Student: The target is small ribosomal subunit protein bS6: MIRKYEACILIDPGLDHSELEEEINNILEILKSSGTNVVHHELWGRRTLMYPIKKKNEGYYYLFHFETTPDTLKKINDGLKHREKVLRTLILNIKEFPEFTKNGESESQ

The starting nanobody is: EVQLQASGGGLVQAGGSLRLSCAASRSLSGMLWSGWYRQAPGKQRELVASILSSGTTTYPDSVKGRFAISRDNAENTVYLQMNSLKPEDTAVYYCNTADRRDGRFWGQGTQVTVSS

The predicted pose of the binder on its target:
């Protein structure tokens, strides 16, 4: 049973450019090593948190959209929980991936 | 604010190749993530390739093995090499980049048409 998932991952704000990239690579490896079809991934950037998570007041939000089985998802979630620099993981089973409409066009100023 | 200019689209026969370019108005070395999306009429925009500043690439199964993304930080340009093109690859192709803080910046699209 292939299911569609959206994962929103909160990453330690103390990471510099290369450290953040290494952590994103580690997350991608977890997804890819299970034969998961990574349909989309994007960095949402640095965000201030409403309350501290693991004593941090900020984090980098990273979004993944992927297709896999529920059994494989369990392995992915367990792998993500072992990442010290991953502060929070929220994975939702979704019916359809969201549309990326023209919200990326530049607005005249 | 980053301005992106995509180019290199056109008409090509099935089985052919095209190379798309996306020139950035400022240094890509500060951009963690770069990618190419495509959108065919009546379809959702989909990611076809991404590259991190380290050189790590990601492709969905639909184009894996046929498309190759690269970036040249010295030229501030991201490339998409498209090989073994099929009519279903016909779409407007868009590039974007993202940094750690502000997220994504999008370029204008370039039309790719693959005839049978």
């Amino acid at each position: 049973m292939i299911r569609k998932y959206e994962a929103c991952i909160l990453i330690d704000p103390g990471l510099d450019h290369s450290e953040l990239e290494e952590e994103i690579n580690n997350i991608l490896e977890i997804l890819k090593s299970s034969g998961t079809n990574v349909v989309h991934h994007e960095l949402w950037g640095r965000r201030t948190l409403m309350y501290p998570i693991k004593k941090k007041n900020e984090g980098y939000y990273y979004l993944f959209h992927f297709e896999t089985t529920p059994d494989t998802l369990k392995k992915i979630n367990d792998g993500l929980k072992h990442r010290e620099k991953v502060l929070r993981t929220l994975i939702l089973n979704i019916k359809e991936f969201p549309e990326f409409t023209k919200n990326g066009e530049s607005e005249s100023q | 604010e980053v301005q992106l200019q995509a180019s290199g689209g056109g008409l090509v026969q099935a089985g052919g190749s095209l190379r798309l370019s996306c020139a950035a108005s400022r240094s890509l070395s500060g951009m963690l993530w770069s990618g190419w999306y495509r959108q065919a009429p009546g379809k959702q925009r989909e990611l076809v390739a991404s590259i991190l500043s380290s050189g790590t690439t990601t492709y969905p199964d639909s184009v894996k093995g046929r498309f190759a993304i690269s970036r040249d930080n010295a030229e501030n340009t991201v490339y998409l090499q498209m090989n073994s093109l099929k009519p279903e690859d016909t779409a407007v192709y868009y590039c974007n980049t993202a940094d750690r803080r502000d997220g994504r910046f999008w370029g204008q699209g370039t039309q790719v048409t693959v005839s049978s």

Tutor: Every structure and binding outcome here is a prediction from a modelled interface, not a measurement.

Student: Numbering each chain sequentially, what does Arg100→Tyr/Arg101→Tyr in the binder's CDR3 do?

Tutor: Computed binding goes down. Arg100 hydrogen-bonds to the target backbone at Leu15 and Arg46 and lies against Asp16, His17, Leu20 and Tyr60, while Arg101 only grazes the target. The variant cannot be placed reliably, and neither tyrosine can be blamed alone.

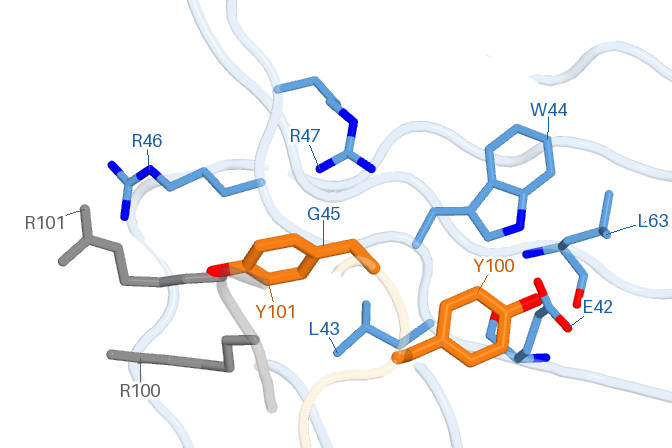
Arg100→Tyr/Arg101→Tyr overlaid on the earlier pose, with old side chains gray, new ones orange and target residues, including Trp44 and Arg46, blue. Dashes in these pictures mark polar contacts in a single prediction; only those that persist from model to model count as bonds in the text.

Student: And Thr58→Ser/Arg101→Ser?

Tutor: The pair is predicted to impair binding. Thr58 in CDR2 hydrogen-bonds to target Lys32 and rests against Val38 and His41. Losing its methyl group may loosen that fit, but the pose is uncertain and Arg101 changes too.

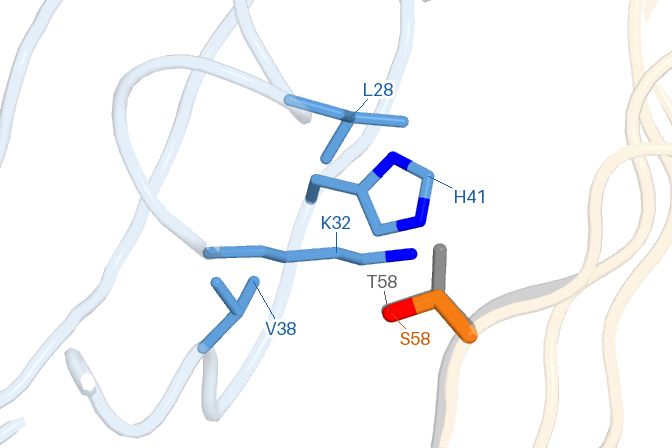
Thr58→Ser on the earlier pose, near target Lys32, Val38 and His41.

Student: What about Ser50→Gln in CDR2?

Tutor: The predicted effect is negative. Ser50 sits against target His41 and hydrogen-bonds to it. Glutamine may be too long for that space, though there is no dependable pose to check.

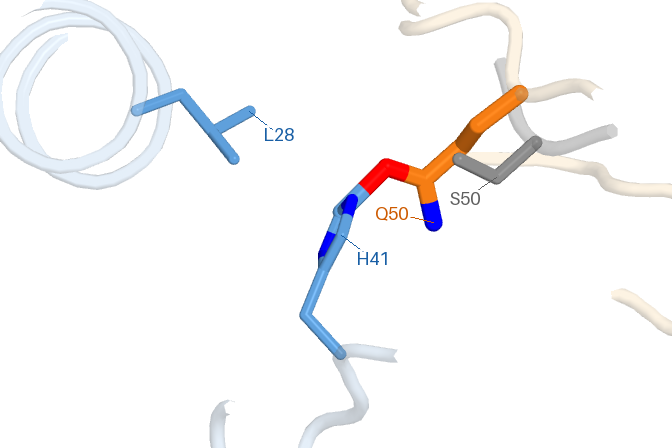
Ser50→Gln beside target Leu28 and His41.

Student: How does Asp102→Gly in CDR3 fare?

Tutor: Computed binding is about the same, so the starting design stays. Asp102 has no lasting contact, and glycine brushes target Leu43, Trp44 and Gly45. Binder Arg104 gains a hydrogen bond to target Ser106, but binder Leu32 and Leu47 lose some packing, perhaps cancelling any benefit.

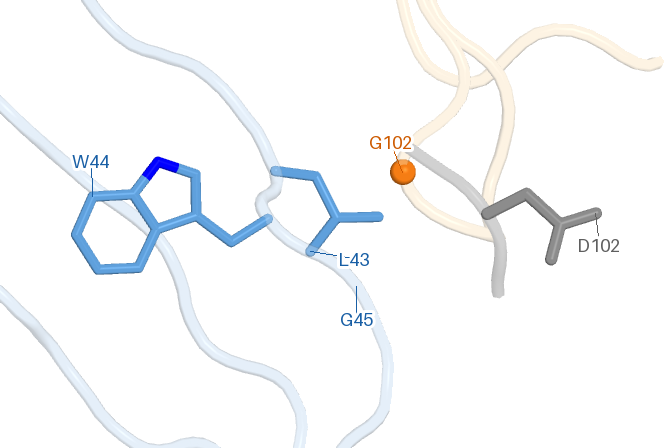
Asp102→Gly near target Leu43, Trp44 and Gly45.

Student: What happens with Leu52→Tyr/Ser53→Tyr in CDR2?

Tutor: This is expected to be a weaker binder. Leu52 lies against Glu21 and Ile24 on a target helix, and Ser53 hydrogen-bonds to target His17 and Glu21. No reliable pose emerges; two aromatic rings may crowd the helix.

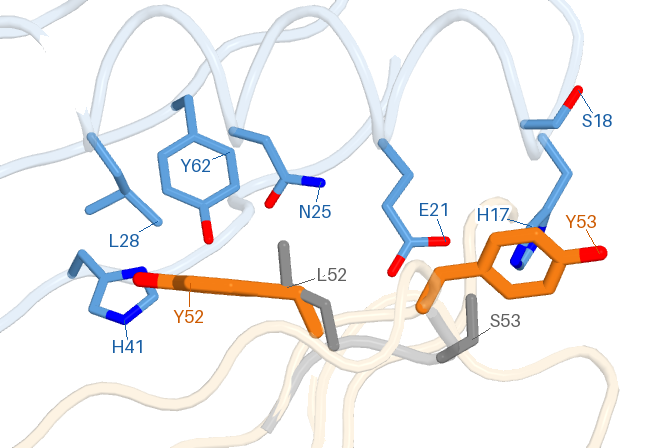
Leu52→Tyr/Ser53→Tyr on the earlier pose, facing target His17, Glu21 and Asn25.

Student: And Leu52→Gln alone?

Tutor: It brings a predicted loss. Its placement is uncertain, but a polar amide probably suits target Ile24 less than leucine's hydrocarbon does.

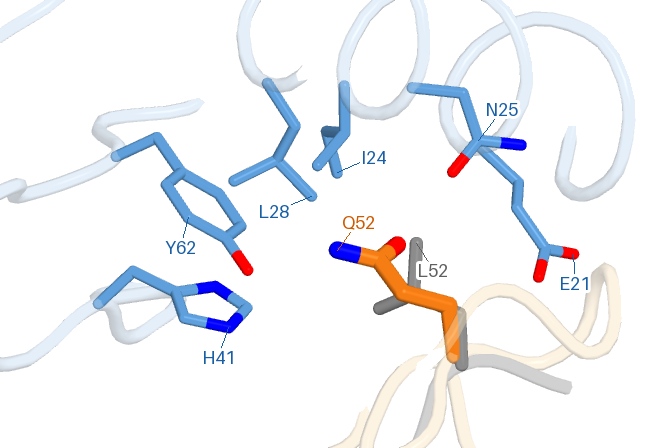
Leu52→Gln on the earlier pose, near target Glu21, Ile24 and Leu28.

Student: What does Ser54→Asn do in that loop?

Tutor: Computed binding drops. Ser54 hydrogen-bonds to target Glu21 through both backbone and side chain. The larger asparagine may fit poorly here, although its contacts remain unresolved.

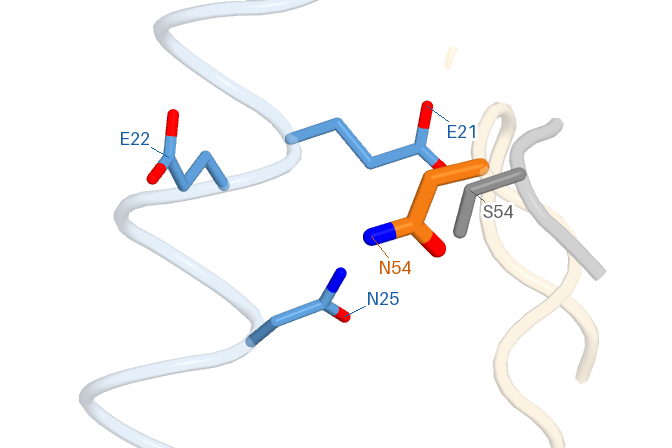
Ser54→Asn on the earlier pose, by target Glu21, Glu22 and Asn25.

Student: How about Leu32→Phe/Asp99→Thr?

Tutor: Together they are predicted to impair binding. Leu32 in CDR1 nestles among target His17, Leu20, Glu21, Ile24 and Leu43, whereas Asp99 in CDR3 only skims Leu43. Phenylalanine could overfill that patch, but with two replacements and no trustworthy pose, the cause stays open.

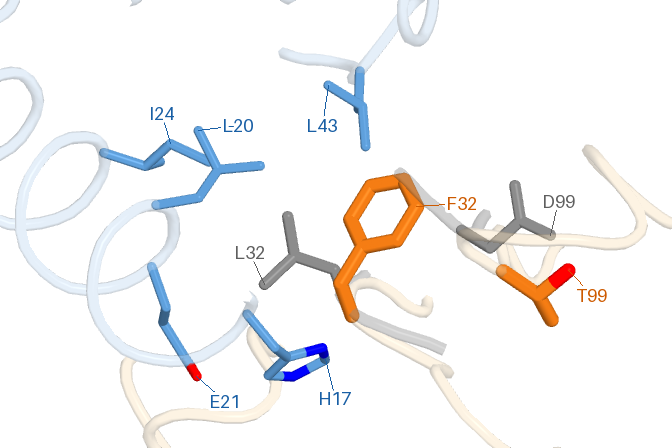
Leu32→Phe/Asp99→Thr on the earlier pose, near target Leu20, Ile24 and Leu43.

Student: And Ser54→Gly?

Tutor: Computed binding goes up, making this the best design so far. Glycine keeps the backbone hydrogen bond to target Glu21 and gives up serine's other contacts, while binder Arg100 loses its bond to target Arg46. Those losses do not explain the gain; glycine may let the loop bend with less strain.

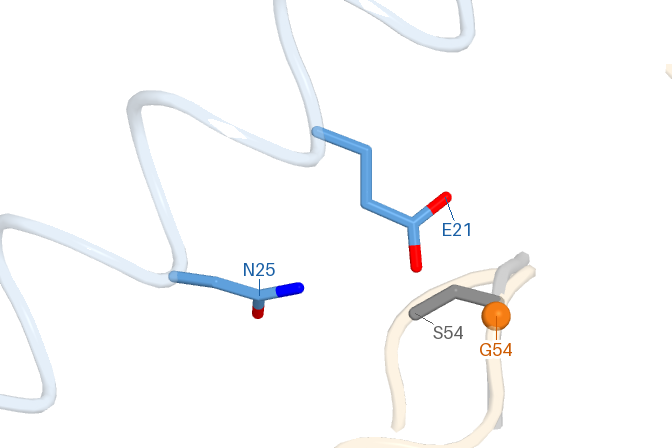
Ser54→Gly beside target Glu21 and Asn25.

Student: With Gly54 kept, what does Leu32→Ala do?

Tutor: The predicted loss is large. Leu32 here meets target His17, Leu20 and Glu21. The variant has no convincing placement, and alanine is probably too short to cover that patch.

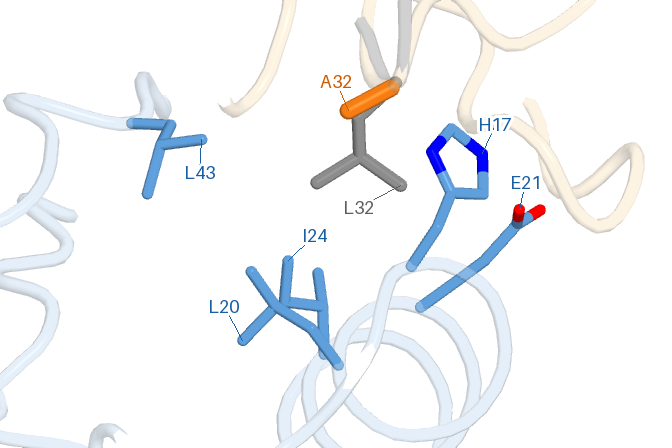
Leu32→Ala on the earlier pose, facing target His17, Leu20 and Glu21.

Student: What about Arg101→Ser/Arg104→Lys in CDR3?

Tutor: The pair is predicted to improve binding, and both carry forward. Position 101 loses its backbone hydrogen bond to target Arg46. Position 104 trades a salt bridge with target Glu42 for a hydrogen bond to the backbone of Leu43, which binder Leu32 now touches again. Some CDR2 contacts disappear. The shorter lysine may suit this strand, but neither replacement earns the credit alone.

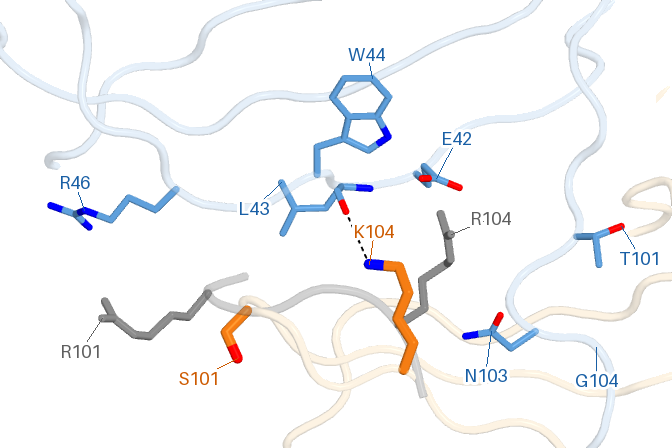
Arg101→Ser/Arg104→Lys near target Glu42, Leu43 and Arg46.

Student: What if Gly54→Ser restores the serine?

Tutor: Computed binding falls sharply. The backbone bond to target Glu21 survives, but binder Trp33 and Lys104 lose their hydrogen bonds to the target backbone, and binder Leu52 shifts from target Glu21 to Leu28. Since serine and asparagine both trail glycine, a side chain here may disturb how the binder sits.

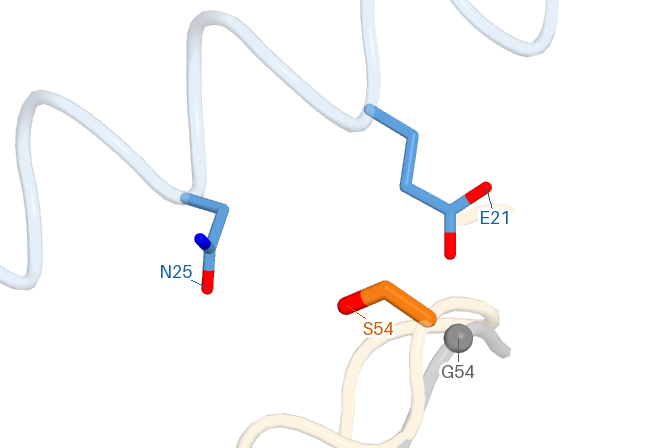
Gly54→Ser beside target Glu21 and Asn25.

Student: How does Leu52→Asn fare?

Tutor: It is expected to be a much weaker binder. Leucine's packing against target Glu21 and Ile24 gives way to an uncertain pose. As with glutamine, an amide seems a poor substitute for a nonpolar side chain.

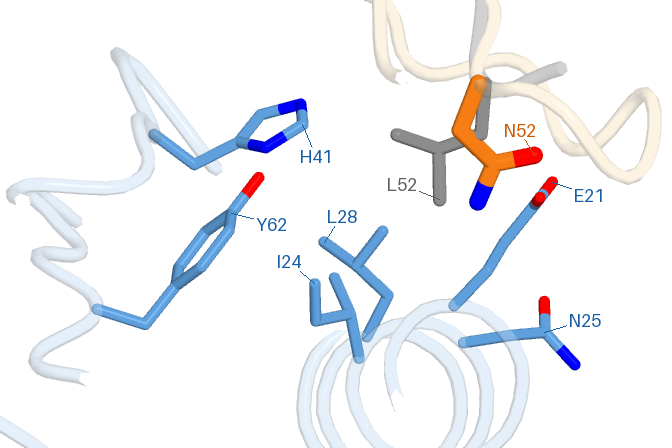
Leu52→Asn on the earlier pose, near target Glu21, Ile24 and Leu28.

Student: And Asp102→Gly, now on the best design so far?

Tutor: The predicted effect is positive, and Gly102 is kept. Aspartate again has no stable contact, and glycine only grazes target Leu43 and Trp44, which explains little. Since this replacement is neutral in the starting design, any benefit from flexibility or lost charge apparently depends on the other changes.

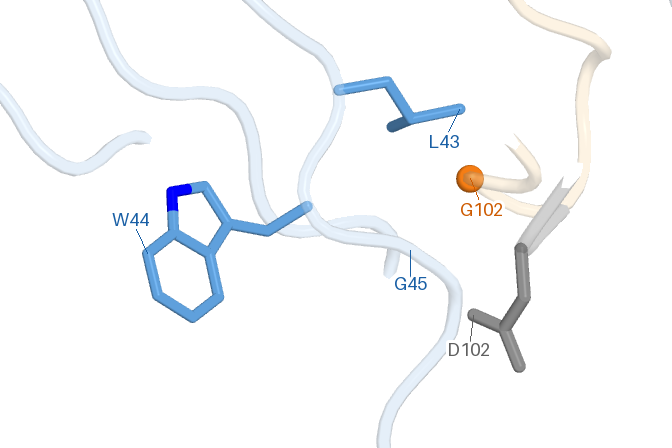
Asp102→Gly alongside target Leu43, Trp44 and Gly45.

Student: What does Leu32→Ala do in this background?

Tutor: Computed binding again goes down steeply. Leu32 now rests on target Glu21, Ile24 and Leu43, and the alanine variant cannot be positioned with confidence. The repeat suggests that this hydrophobic contact is central.

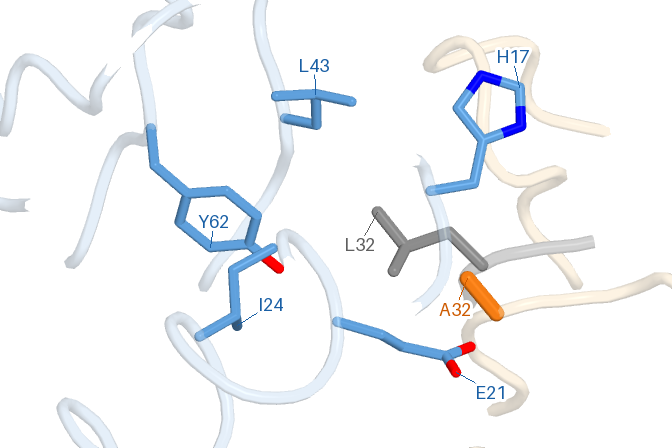
Leu32→Ala facing target Glu21, Ile24 and Leu43.

Student: And Arg100→Asn?

Tutor: That gives a predicted loss. Both side chains lie against target His17, and asparagine even adds a hydrogen bond to it, so the contacts do not account for the result.

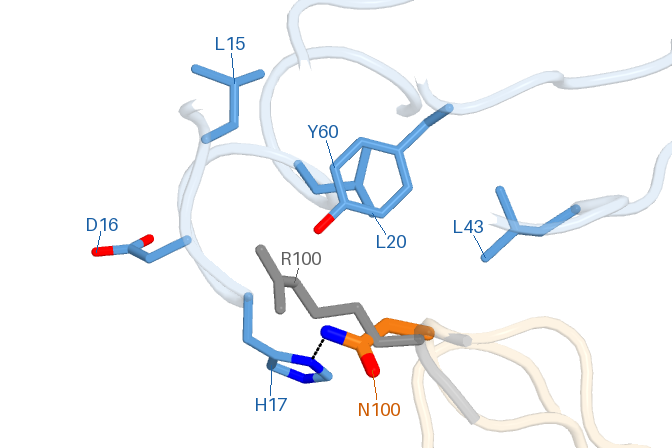
Arg100→Asn near target Asp16, His17 and Leu20.

Student: What about Thr58→Asn?

Tutor: Predicted binding is essentially unchanged, so Thr58 stays. Threonine touches target Val38 and His41; asparagine touches Leu28 and Val38 and hydrogen-bonds to the Val38 backbone. Packing also shifts at binder Leu52 and Trp106, and the exchanges seem to balance.

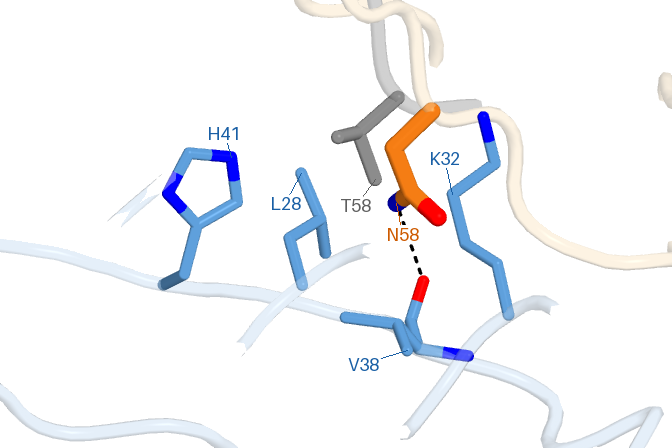
Thr58→Asn among target Leu28, Val38 and His41.

Student: Which design is best overall?

Tutor: The one carrying Ser54→Gly/Arg101→Ser/Asp102→Gly/Arg104→Lys. It is expected to be a much stronger binder than the start, with moderate confidence in its modelled interface.

Its sequence is: EVQLQASGGGLVQAGGSLRLSCAASRSLSGMLWSGWYRQAPGKQRELVASILSGGTTTYPDSVKGRFAISRDNAENTVYLQMNSLKPEDTAVYYCNTADRSGGKFWGQGTQVTVSS

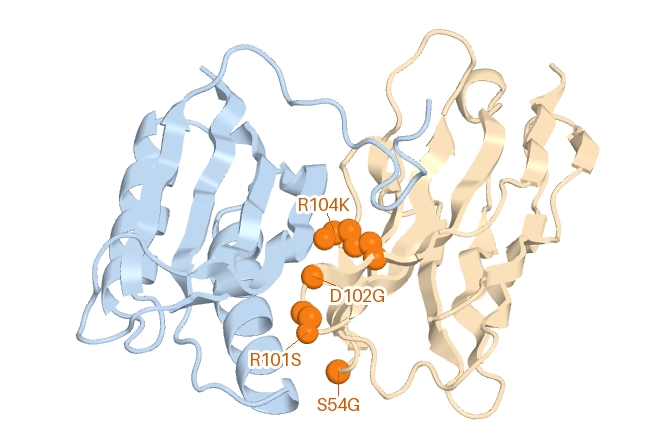
The final complex, with the target pale blue, the binder pale orange and side chains that differ from the start as orange spheres.

Student: So what does this target want from a binder?

Tutor: The predictions favor leucines at binder positions 32 and 52, covering the target helix around Ile24. They favor glycine at 54, offering its backbone to target Glu21, and small serine over glutamine at 50, beside target His41. Binder Trp33 and Tyr37 also hydrogen-bond to target His41 and His40 respectively, though no variant tests them.

In CDR3, they favor keeping Arg100 against target His17, with Ser101 and Lys104 as a pair and Gly102 in that setting. In the final model, Lys104 reaches both target Glu42 and the Leu43 backbone. Binder position 58 accepts threonine or asparagine.

They argue against shrinking Leu32, making position 52 polar or adding a side chain at 54. New aromatic rings in the loops also fare poorly, although that evidence comes only from paired replacements.